# Mutating a nanobody against a Brachymonas response regulator

The target, a response regulator transcription factor from Brachymonas: MPGVLEIIVVEDHRLLRDELVDYLSSPDWHVRGVSSGRELDVAMTETPADVLVLDLNLPQEDGISIARRIRKAFPEIGIVMLTARGDQADRALGYGSGADVYLTKPTHVGELESVLFNLSCRIRPRDDVQLMLSEHLLRLTHADGRSASLTNSEYRVLRLLVGTPGQELGYAPLCELLYPDDDAVSQSRQRLAVLMTRLRQKMQEEMGVEQCVKSVRGQGYRLTVPIRLVP

The starting nanobody, numbered sequentially along its chain: QVQLVESGGGLVQAGGSLRLSCAASGFTESIIQYRWYRQAPGKEREWVAAIKLFLDLTYYADSVKGRFTISRDNAKNTVYLQMNSLKPEDTAVYYCNVFASEFLLTFTRYWGQGTQVTVSA

Predicted starting complex, target first:
Amino acid sequence: MPGVLEIIVVEDHRLLRDELVDYLSSPDWHVRGVSSGRELDVAMTETPADVLVLDLNLPQEDGISIARRIRKAFPEIGIVMLTARGDQADRALGYGSGADVYLTKPTHVGELESVLFNLSCRIRPRDDVQLMLSEHLLRLTHADGRSASLTNSEYRVLRLLVGTPGQELGYAPLCELLYPDDDAVSQSRQRLAVLMTRLRQKMQEEMGVEQCVKSVRGQGYRLTVPIRLVP
Amino acid sequence: QVQLVESGGGLVQAGGSLRLSCAASGFTESIIQYRWYRQAPGKEREWVAAIKLFLDLTYYADSVKGRFTISRDNAKNTVYLQMNSLKPEDTAVYYCNVFASEFLLTFTRYWGQGTQVTVSA
């Protein structure tokens, strides 16, 4: 179906598989569940998936083997691995697995949802919005799948700018909202300048976004790119 | 004790509007999605609308797109269904459904008792 993202969940545990499929399903996401690599191959022949959610620990064929052969056959597919193994297994398996993202169980529902949403934006991009700001995850996500974790202060300053008409705030309002307990205005202004420098650097280094926030000569700061608020 | 209480149902003439509410209380797990379903006499229950709370994404069945709006008030743990331009075929018992979970491995589903909506010609 044009415009609908095709997702296949590969999970041998029936209860988890059925609940994930039901939870994830929407008019925008068509979700199918399979229990094995063999069932996956049949499902891919019928309708190729855009994104695969793959349990690493399957009873007959491990998820890494599945990911490798699927990546070879479908170079553009998004692959998300769910693993019961800790950081050690993820490091050891990082070479040549073919996966785009690894998530360690137990995984928060929001984390999986955010990864899938970001992959969908890369596969089915929207021209009018490139950046999404998450309140609950304290993360900024680009349509190309890159993301950056934000400190509370970094989130707050972006949230204030996004929520203001014209997406511009003066030094005084920013300082009052961010540093209400500071004794001196010059101290608050210095802290704000440091924050903005760090934010710009993080955005460029982790997101590839140049000049996301611009200094307005002698007045304050303005957001220069569109950002959408998401939970 | 988990409770879902729907309200706002009633009798309305075609073309009219109603606003349904579902108040959730007693939850120890995070609510992650609200859904509205409806069931007309002699028919199977059908999905109407959903809101996924983490990304604040809303979805609608084709039969209600443009007429119904789902929304929420997190402070009150309440989801709403604004139903406009009502038709006789919207007559049904409307049910609130909640997904609650901390993690992917365990979803718990909860259902309300339903509220009757009757749309007269």

All structures and binding outcomes here are computed predictions, and none has been measured.

## Leucine 53 to tyrosine, leucine 55 to asparagine, leucine 104 to glutamine

These three mutations give a large predicted loss against the starting nanobody, which remains the template, the best design so far. The variant cannot be placed reliably. In the template, binder Leu55 touches target Phe117 and binder Leu104 meets target Thr107, Val109 and Leu112, largely nonpolar surfaces that probably suit amides poorly. Binder Leu53 has no consistent contact.

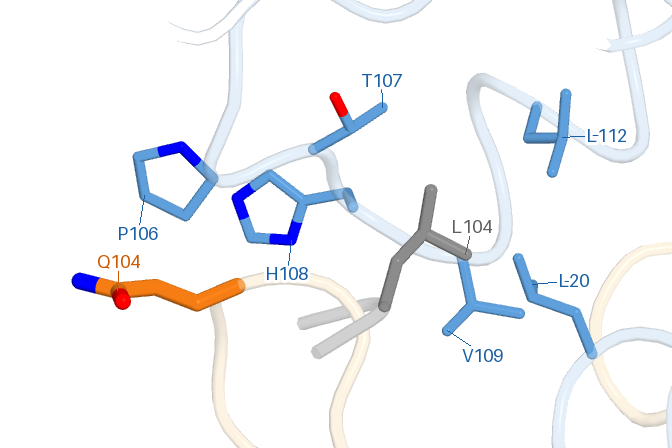
Leucine 104 (gray) to glutamine (orange), overlaid on the template's pose near target Thr107, Val109 and Leu112 (blue). Only one of the repeated predictions is pictured each time, with dashes for its possible hydrogen bonds; some don't hold up in repeat predictions, and the text doesn't count them.

## Phenylalanine 54 to isoleucine

Isoleucine here leaves predicted binding about level and is not retained. It keeps the ring's contact with target Gly110 and adds target Val109, which binder Leu104 releases, so the changes may offset each other.

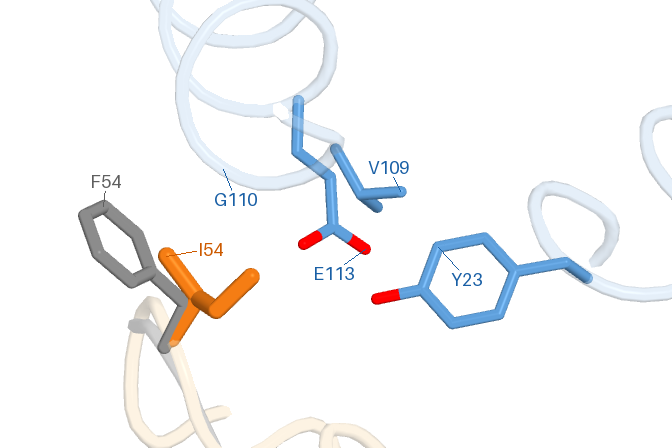
Phenylalanine 54 to isoleucine, beside target Val109 and Gly110.

## Tyrosine 59 to phenylalanine, leucine 104 to tyrosine, leucine 105 to phenylalanine

This aromatic variant comes out behind in the prediction. Binder position 104 loses its backbone hydrogen bond to target Thr107 and touches only target Pro106. Binder Phe105 takes over the vacated surface, suggesting that tyrosine fits poorly where leucine sits. Binder Phe59 trades target Pro27 for Trp29.

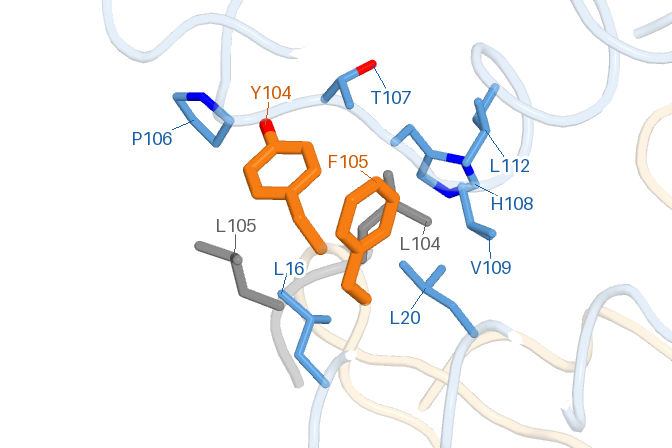
Leucine 105 to phenylalanine and leucine 104 to tyrosine, with target Pro106, Thr107, Val109 and Leu112.

## Phenylalanine 54 to leucine, phenylalanine 99 to tryptophan, phenylalanine 107 to tyrosine

Together these mutations are predicted to weaken binding greatly, and no dependable pose emerges. The template's Phe99 and Phe107, in CDR3, both rest on target Tyr23. Enlarging both may crowd that helix, though no single mutation can be blamed.

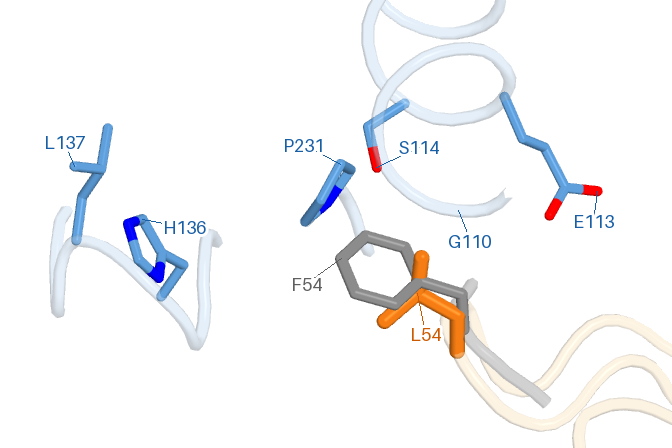
Phenylalanine 54 to leucine, with target Gly110, Glu113 and Ser114.

## Phenylalanine 103 to tyrosine, leucine 104 to isoleucine, arginine 109 to lysine

These CDR3 mutations bring a predicted gain, and all enter the template. Binder Ile104 keeps the backbone bond to target Thr107 and extends its packing to target Leu20 and Leu82. Binder Tyr103 adds target Thr107, while binder Lys109 preserves salt bridges to target Glu19 and Asp22. Fuller hydrophobic packing is a plausible cause, but the contributions cannot be separated.

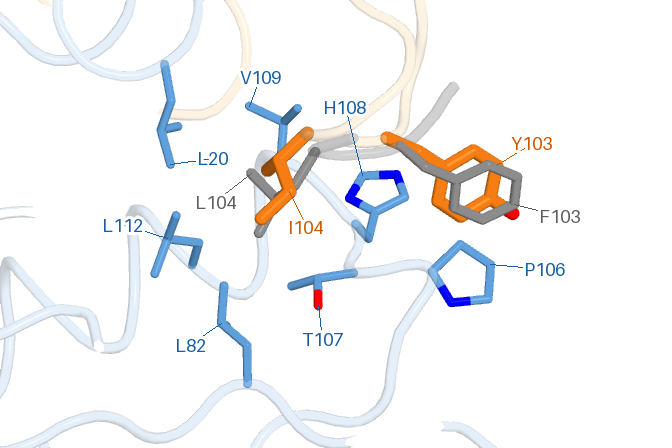
Leucine 104 to isoleucine and phenylalanine 103 to tyrosine, near target Leu20, Leu82 and Thr107.

## Lysine 109 to histidine

Histidine at this position falls behind the template in the prediction. Salt bridges to target Glu19 and Asp22 become hydrogen bonds, and a mostly neutral ring probably complements these acids less well. Binder Glu102 also loses its backbone bond to target Val109.

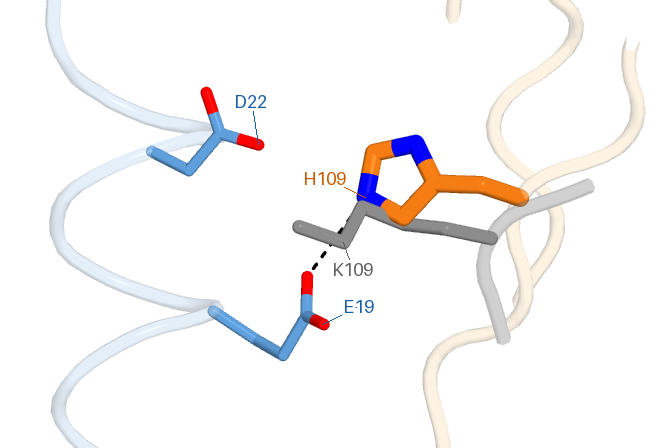
Lysine 109 to histidine, with target Glu19 and Asp22.

## Phenylalanine 54 to valine, phenylalanine 107 to threonine

Replacing both rings produces a large predicted loss. Binder Phe107 lies against target Glu19, Leu20, Tyr23 and Val109, whereas threonine merely grazes Glu19 and Val109 and is probably too small and polar for this site. Binder Val54 keeps target Gly110 but loses His108.

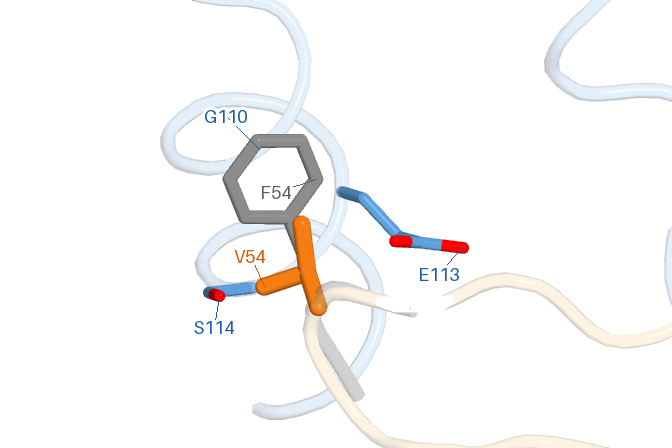
Phenylalanine 54 to valine, near target Gly110, Glu113 and Ser114.

## Lysine 52 to arginine

Arginine at this CDR2 position is predicted to strengthen binding and joins the template. Lysine bonds only to the backbone of target Leu24. Arginine bonds to the backbones of target Tyr23 and Leu24, lies against Leu24 and Trp29, and forms a salt bridge with Glu113. Its broad guanidinium group, with several hydrogen bond donors, likely serves these partners at once.

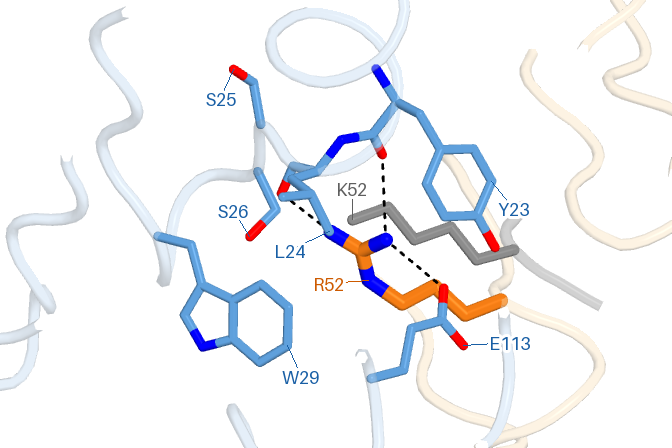
Lysine 52 to arginine, among target Tyr23, Leu24, Trp29 and Glu113.

## Phenylalanine 54 to leucine, tyrosine 59 to phenylalanine, tyrosine 103 to arginine

The prediction puts this combination far behind, and the pose shifts. Binder Arg103 finds no lasting partner where tyrosine covers target Pro106, Thr107 and His108. Binder Leu54 moves to target Gly166, and binder Phe59 loses target Pro27. The rearrangement obscures which mutation matters most.

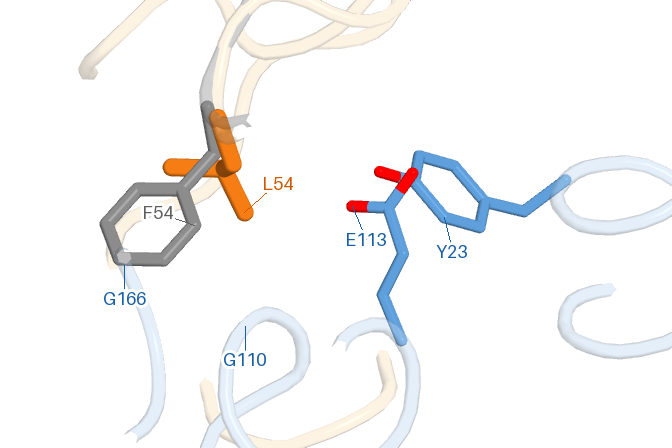
Phenylalanine 54 to leucine, with target Gly110 and Gly166.

## Arginine 52 to aspartate, phenylalanine 107 to leucine

A large predicted loss follows from this pair. Binder Asp52 gives up arginine's whole network and places a negative charge near target Glu113. Binder Leu107 still reaches target Glu19, Leu20 and Tyr23, so the charge reversal is the likelier cause.

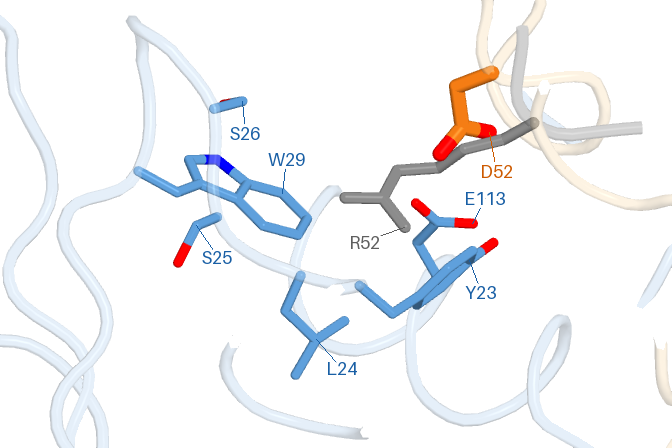
Arginine 52 to aspartate, near target Leu24, Trp29 and Glu113.

## Glutamate 102 to tryptophan

Tryptophan in this part of CDR3 is predicted to weaken binding. It keeps the backbone bond to target Val109 and adds packing against target His108, so the contacts do not explain the result.

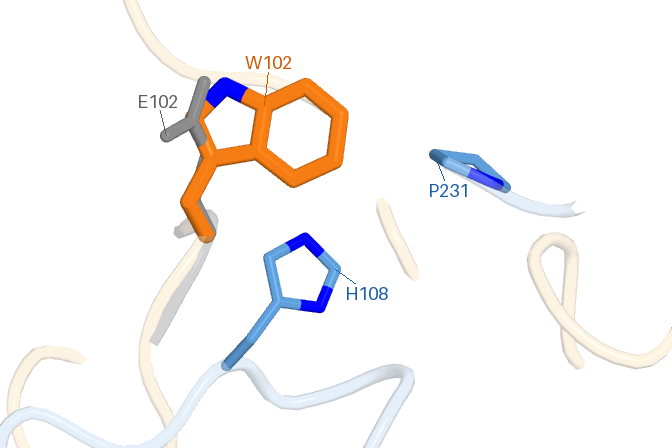
Glutamate 102 to tryptophan, with target His108 and Pro231.

## Arginine 52 to lysine, isoleucine 104 to leucine

These two reversions come out far behind in the prediction. Binder Lys52 retains only the bond to target Leu24, and binder Leu104 no longer reaches target Leu20. Although both changes are conservative, they appear to loosen the polar and hydrophobic anchors together.

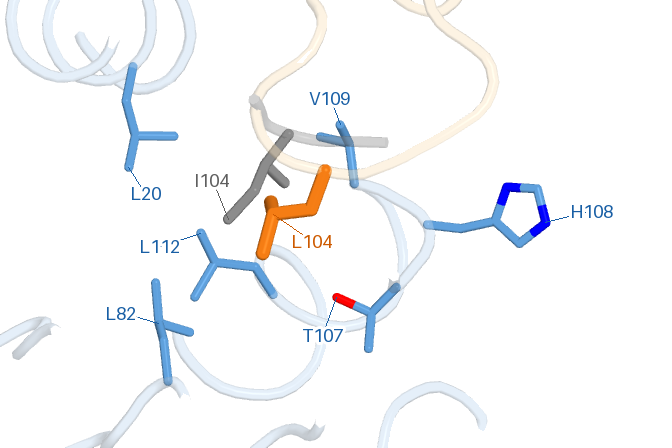
Isoleucine 104 to leucine, among target Leu20, Thr107, Val109 and Leu112.

## Phenylalanine 54 to isoleucine, phenylalanine 107 to leucine

The variant with both aliphatic replacements comes out ahead in the prediction and becomes the template. Binder Ile54 keeps target Gly110 but loses His108, while binder Leu107 keeps target Glu19, Leu20 and Tyr23 but loses Val109. The additions lie elsewhere: binder Arg35 bonds to the backbone of target Ser25, binder Arg52 bonds to target Ser26, and binder Leu55 meets target Phe117. Smaller nonpolar side chains may let the nanobody settle more closely.

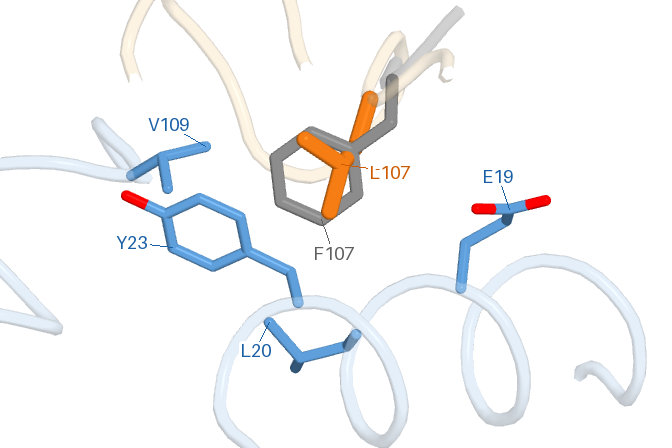
Phenylalanine 107 to leucine, beside target Glu19, Leu20 and Tyr23.

## Leucine 57 to phenylalanine, tyrosine 59 to asparagine, lysine 109 to methionine

This set is predicted to weaken binding sharply. Uncharged binder Met109 loses the salt bridge to target Asp22. Binder Asn59 hydrogen bonds to target Asp28 but packs against less of that loop. These losses probably outweigh the added contact between binder Phe57 and target Arg126.

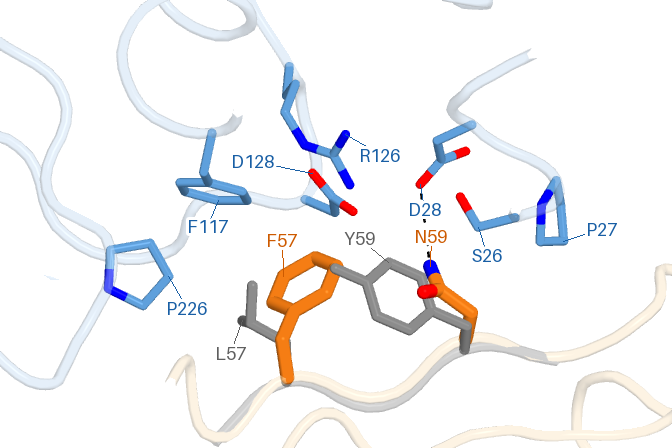
Tyrosine 59 to asparagine and leucine 57 to phenylalanine, near target Pro27, Asp28, Phe117 and Arg126.

## Isoleucine 32 to leucine, arginine 52 to lysine, leucine 57 to lysine

Predicted binding is essentially unchanged by these mutations, and the template stands. Binder Leu32, in CDR1, preserves contact with target Tyr23 and Val109. Binder Lys52 loses much of arginine's network but keeps the salt bridge to target Glu113. Binder Lys57 exchanges packing against target Phe117 for a salt bridge to target Asp28, which may compensate.

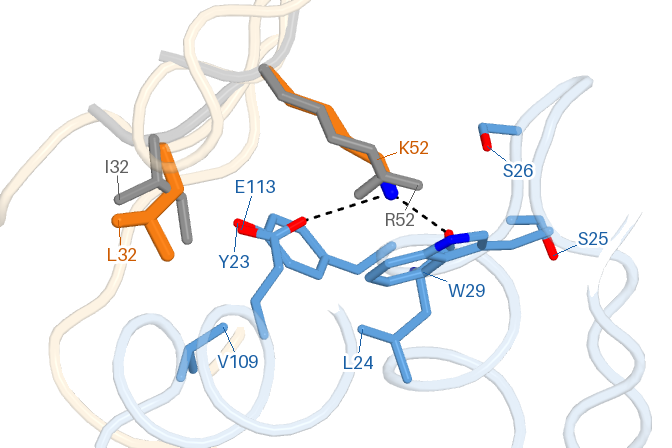
Arginine 52 to lysine and isoleucine 32 to leucine, with target Tyr23, Leu24, Val109 and Glu113.

## Tyrosine 59 to leucine, tyrosine 103 to leucine

Leucine at both positions gives a predicted loss. Binder Leu59 only brushes target Ser26 and Asp28, and binder Leu103 has similarly faint contact with target Pro106 through His108. Flat aromatic rings seem better able to cover these two loops.

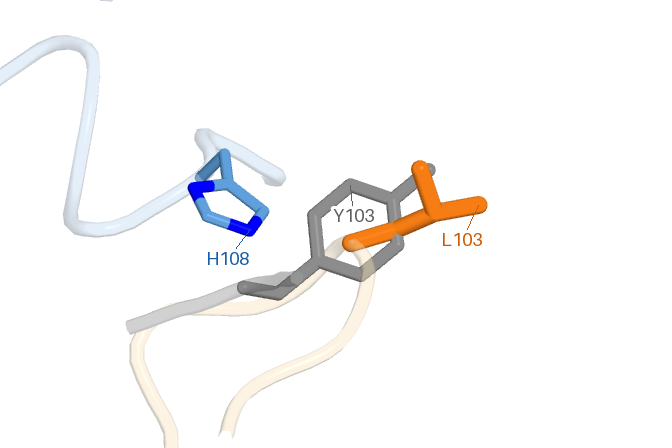
Tyrosine 103 to leucine, beside target His108.

## Arginine 52 to lysine, isoleucine 104 to leucine, leucine 107 to phenylalanine

Restoring these starting residues leaves the variant far behind in the prediction. Binder Leu104 loses isoleucine's hydrophobic partners and its backbone bond to target Thr107, touching only target Pro106. Binder Lys52 releases target Tyr23, Ser26 and Trp29. Binder Phe107 regains target Val109, apparently too little to compensate.

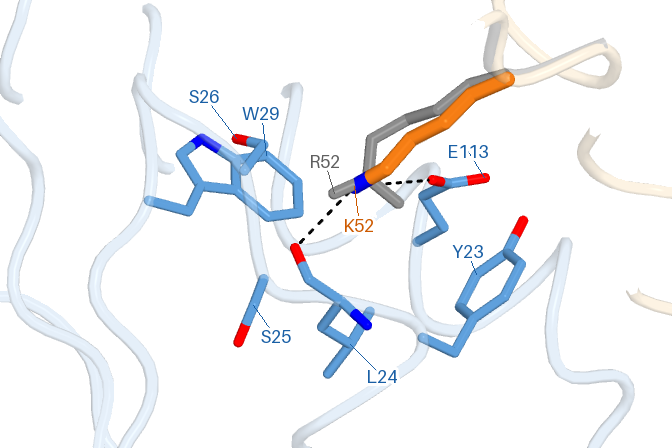
Arginine 52 to lysine, among target Tyr23, Ser26, Trp29 and Glu113.

## The final design and what the target wants

The best design overall carries lysine 52 to arginine, phenylalanine 54 to isoleucine, phenylalanine 103 to tyrosine, leucine 104 to isoleucine, phenylalanine 107 to leucine and arginine 109 to lysine. It comes out far ahead of the starting nanobody in the prediction, with a confidently modelled interface.

Its sequence: QVQLVESGGGLVQAGGSLRLSCAASGFTESIIQYRWYRQAPGKEREWVAAIRLILDLTYYADSVKGRFTISRDNAKNTVYLQMNSLKPEDTAVYYCNVFASEYILTLTKYWGQGTQVTVSA

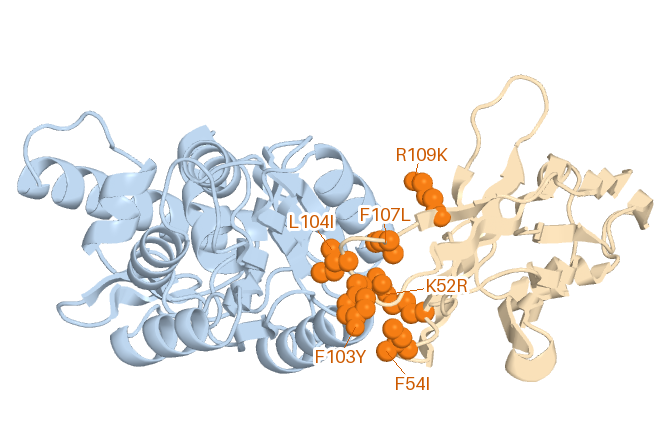
The final complex, with the target pale blue, the binder pale orange and the mutated side chains as orange spheres.

The predictions favor positive charge facing the target's acids and exposed backbone. Binder Arg52 links target Glu113 to the backbone of Tyr23 and Leu24, while binder Arg35 and Lys109 pair with target Asp22.

They also favor nonpolar side chains of the right shape: isoleucine at binder position 104 against target Leu20, Val109 and Leu112, and leucine at binder position 107 against target Tyr23, together with binder Ile54. Tyrosines at binder positions 59 and 103 cover the target's loops, and backbone bonds from binder positions 102 and 104 hold CDR3 along target Val109 and Thr107.

The predictions disfavor histidine at binder position 109 and tryptophan at 102. With less certainty, because the mutations come in combinations, they also argue against an acid at binder position 52, a polar or aromatic residue at 104, a small polar one at 107, and removing the rings at 59 and 103.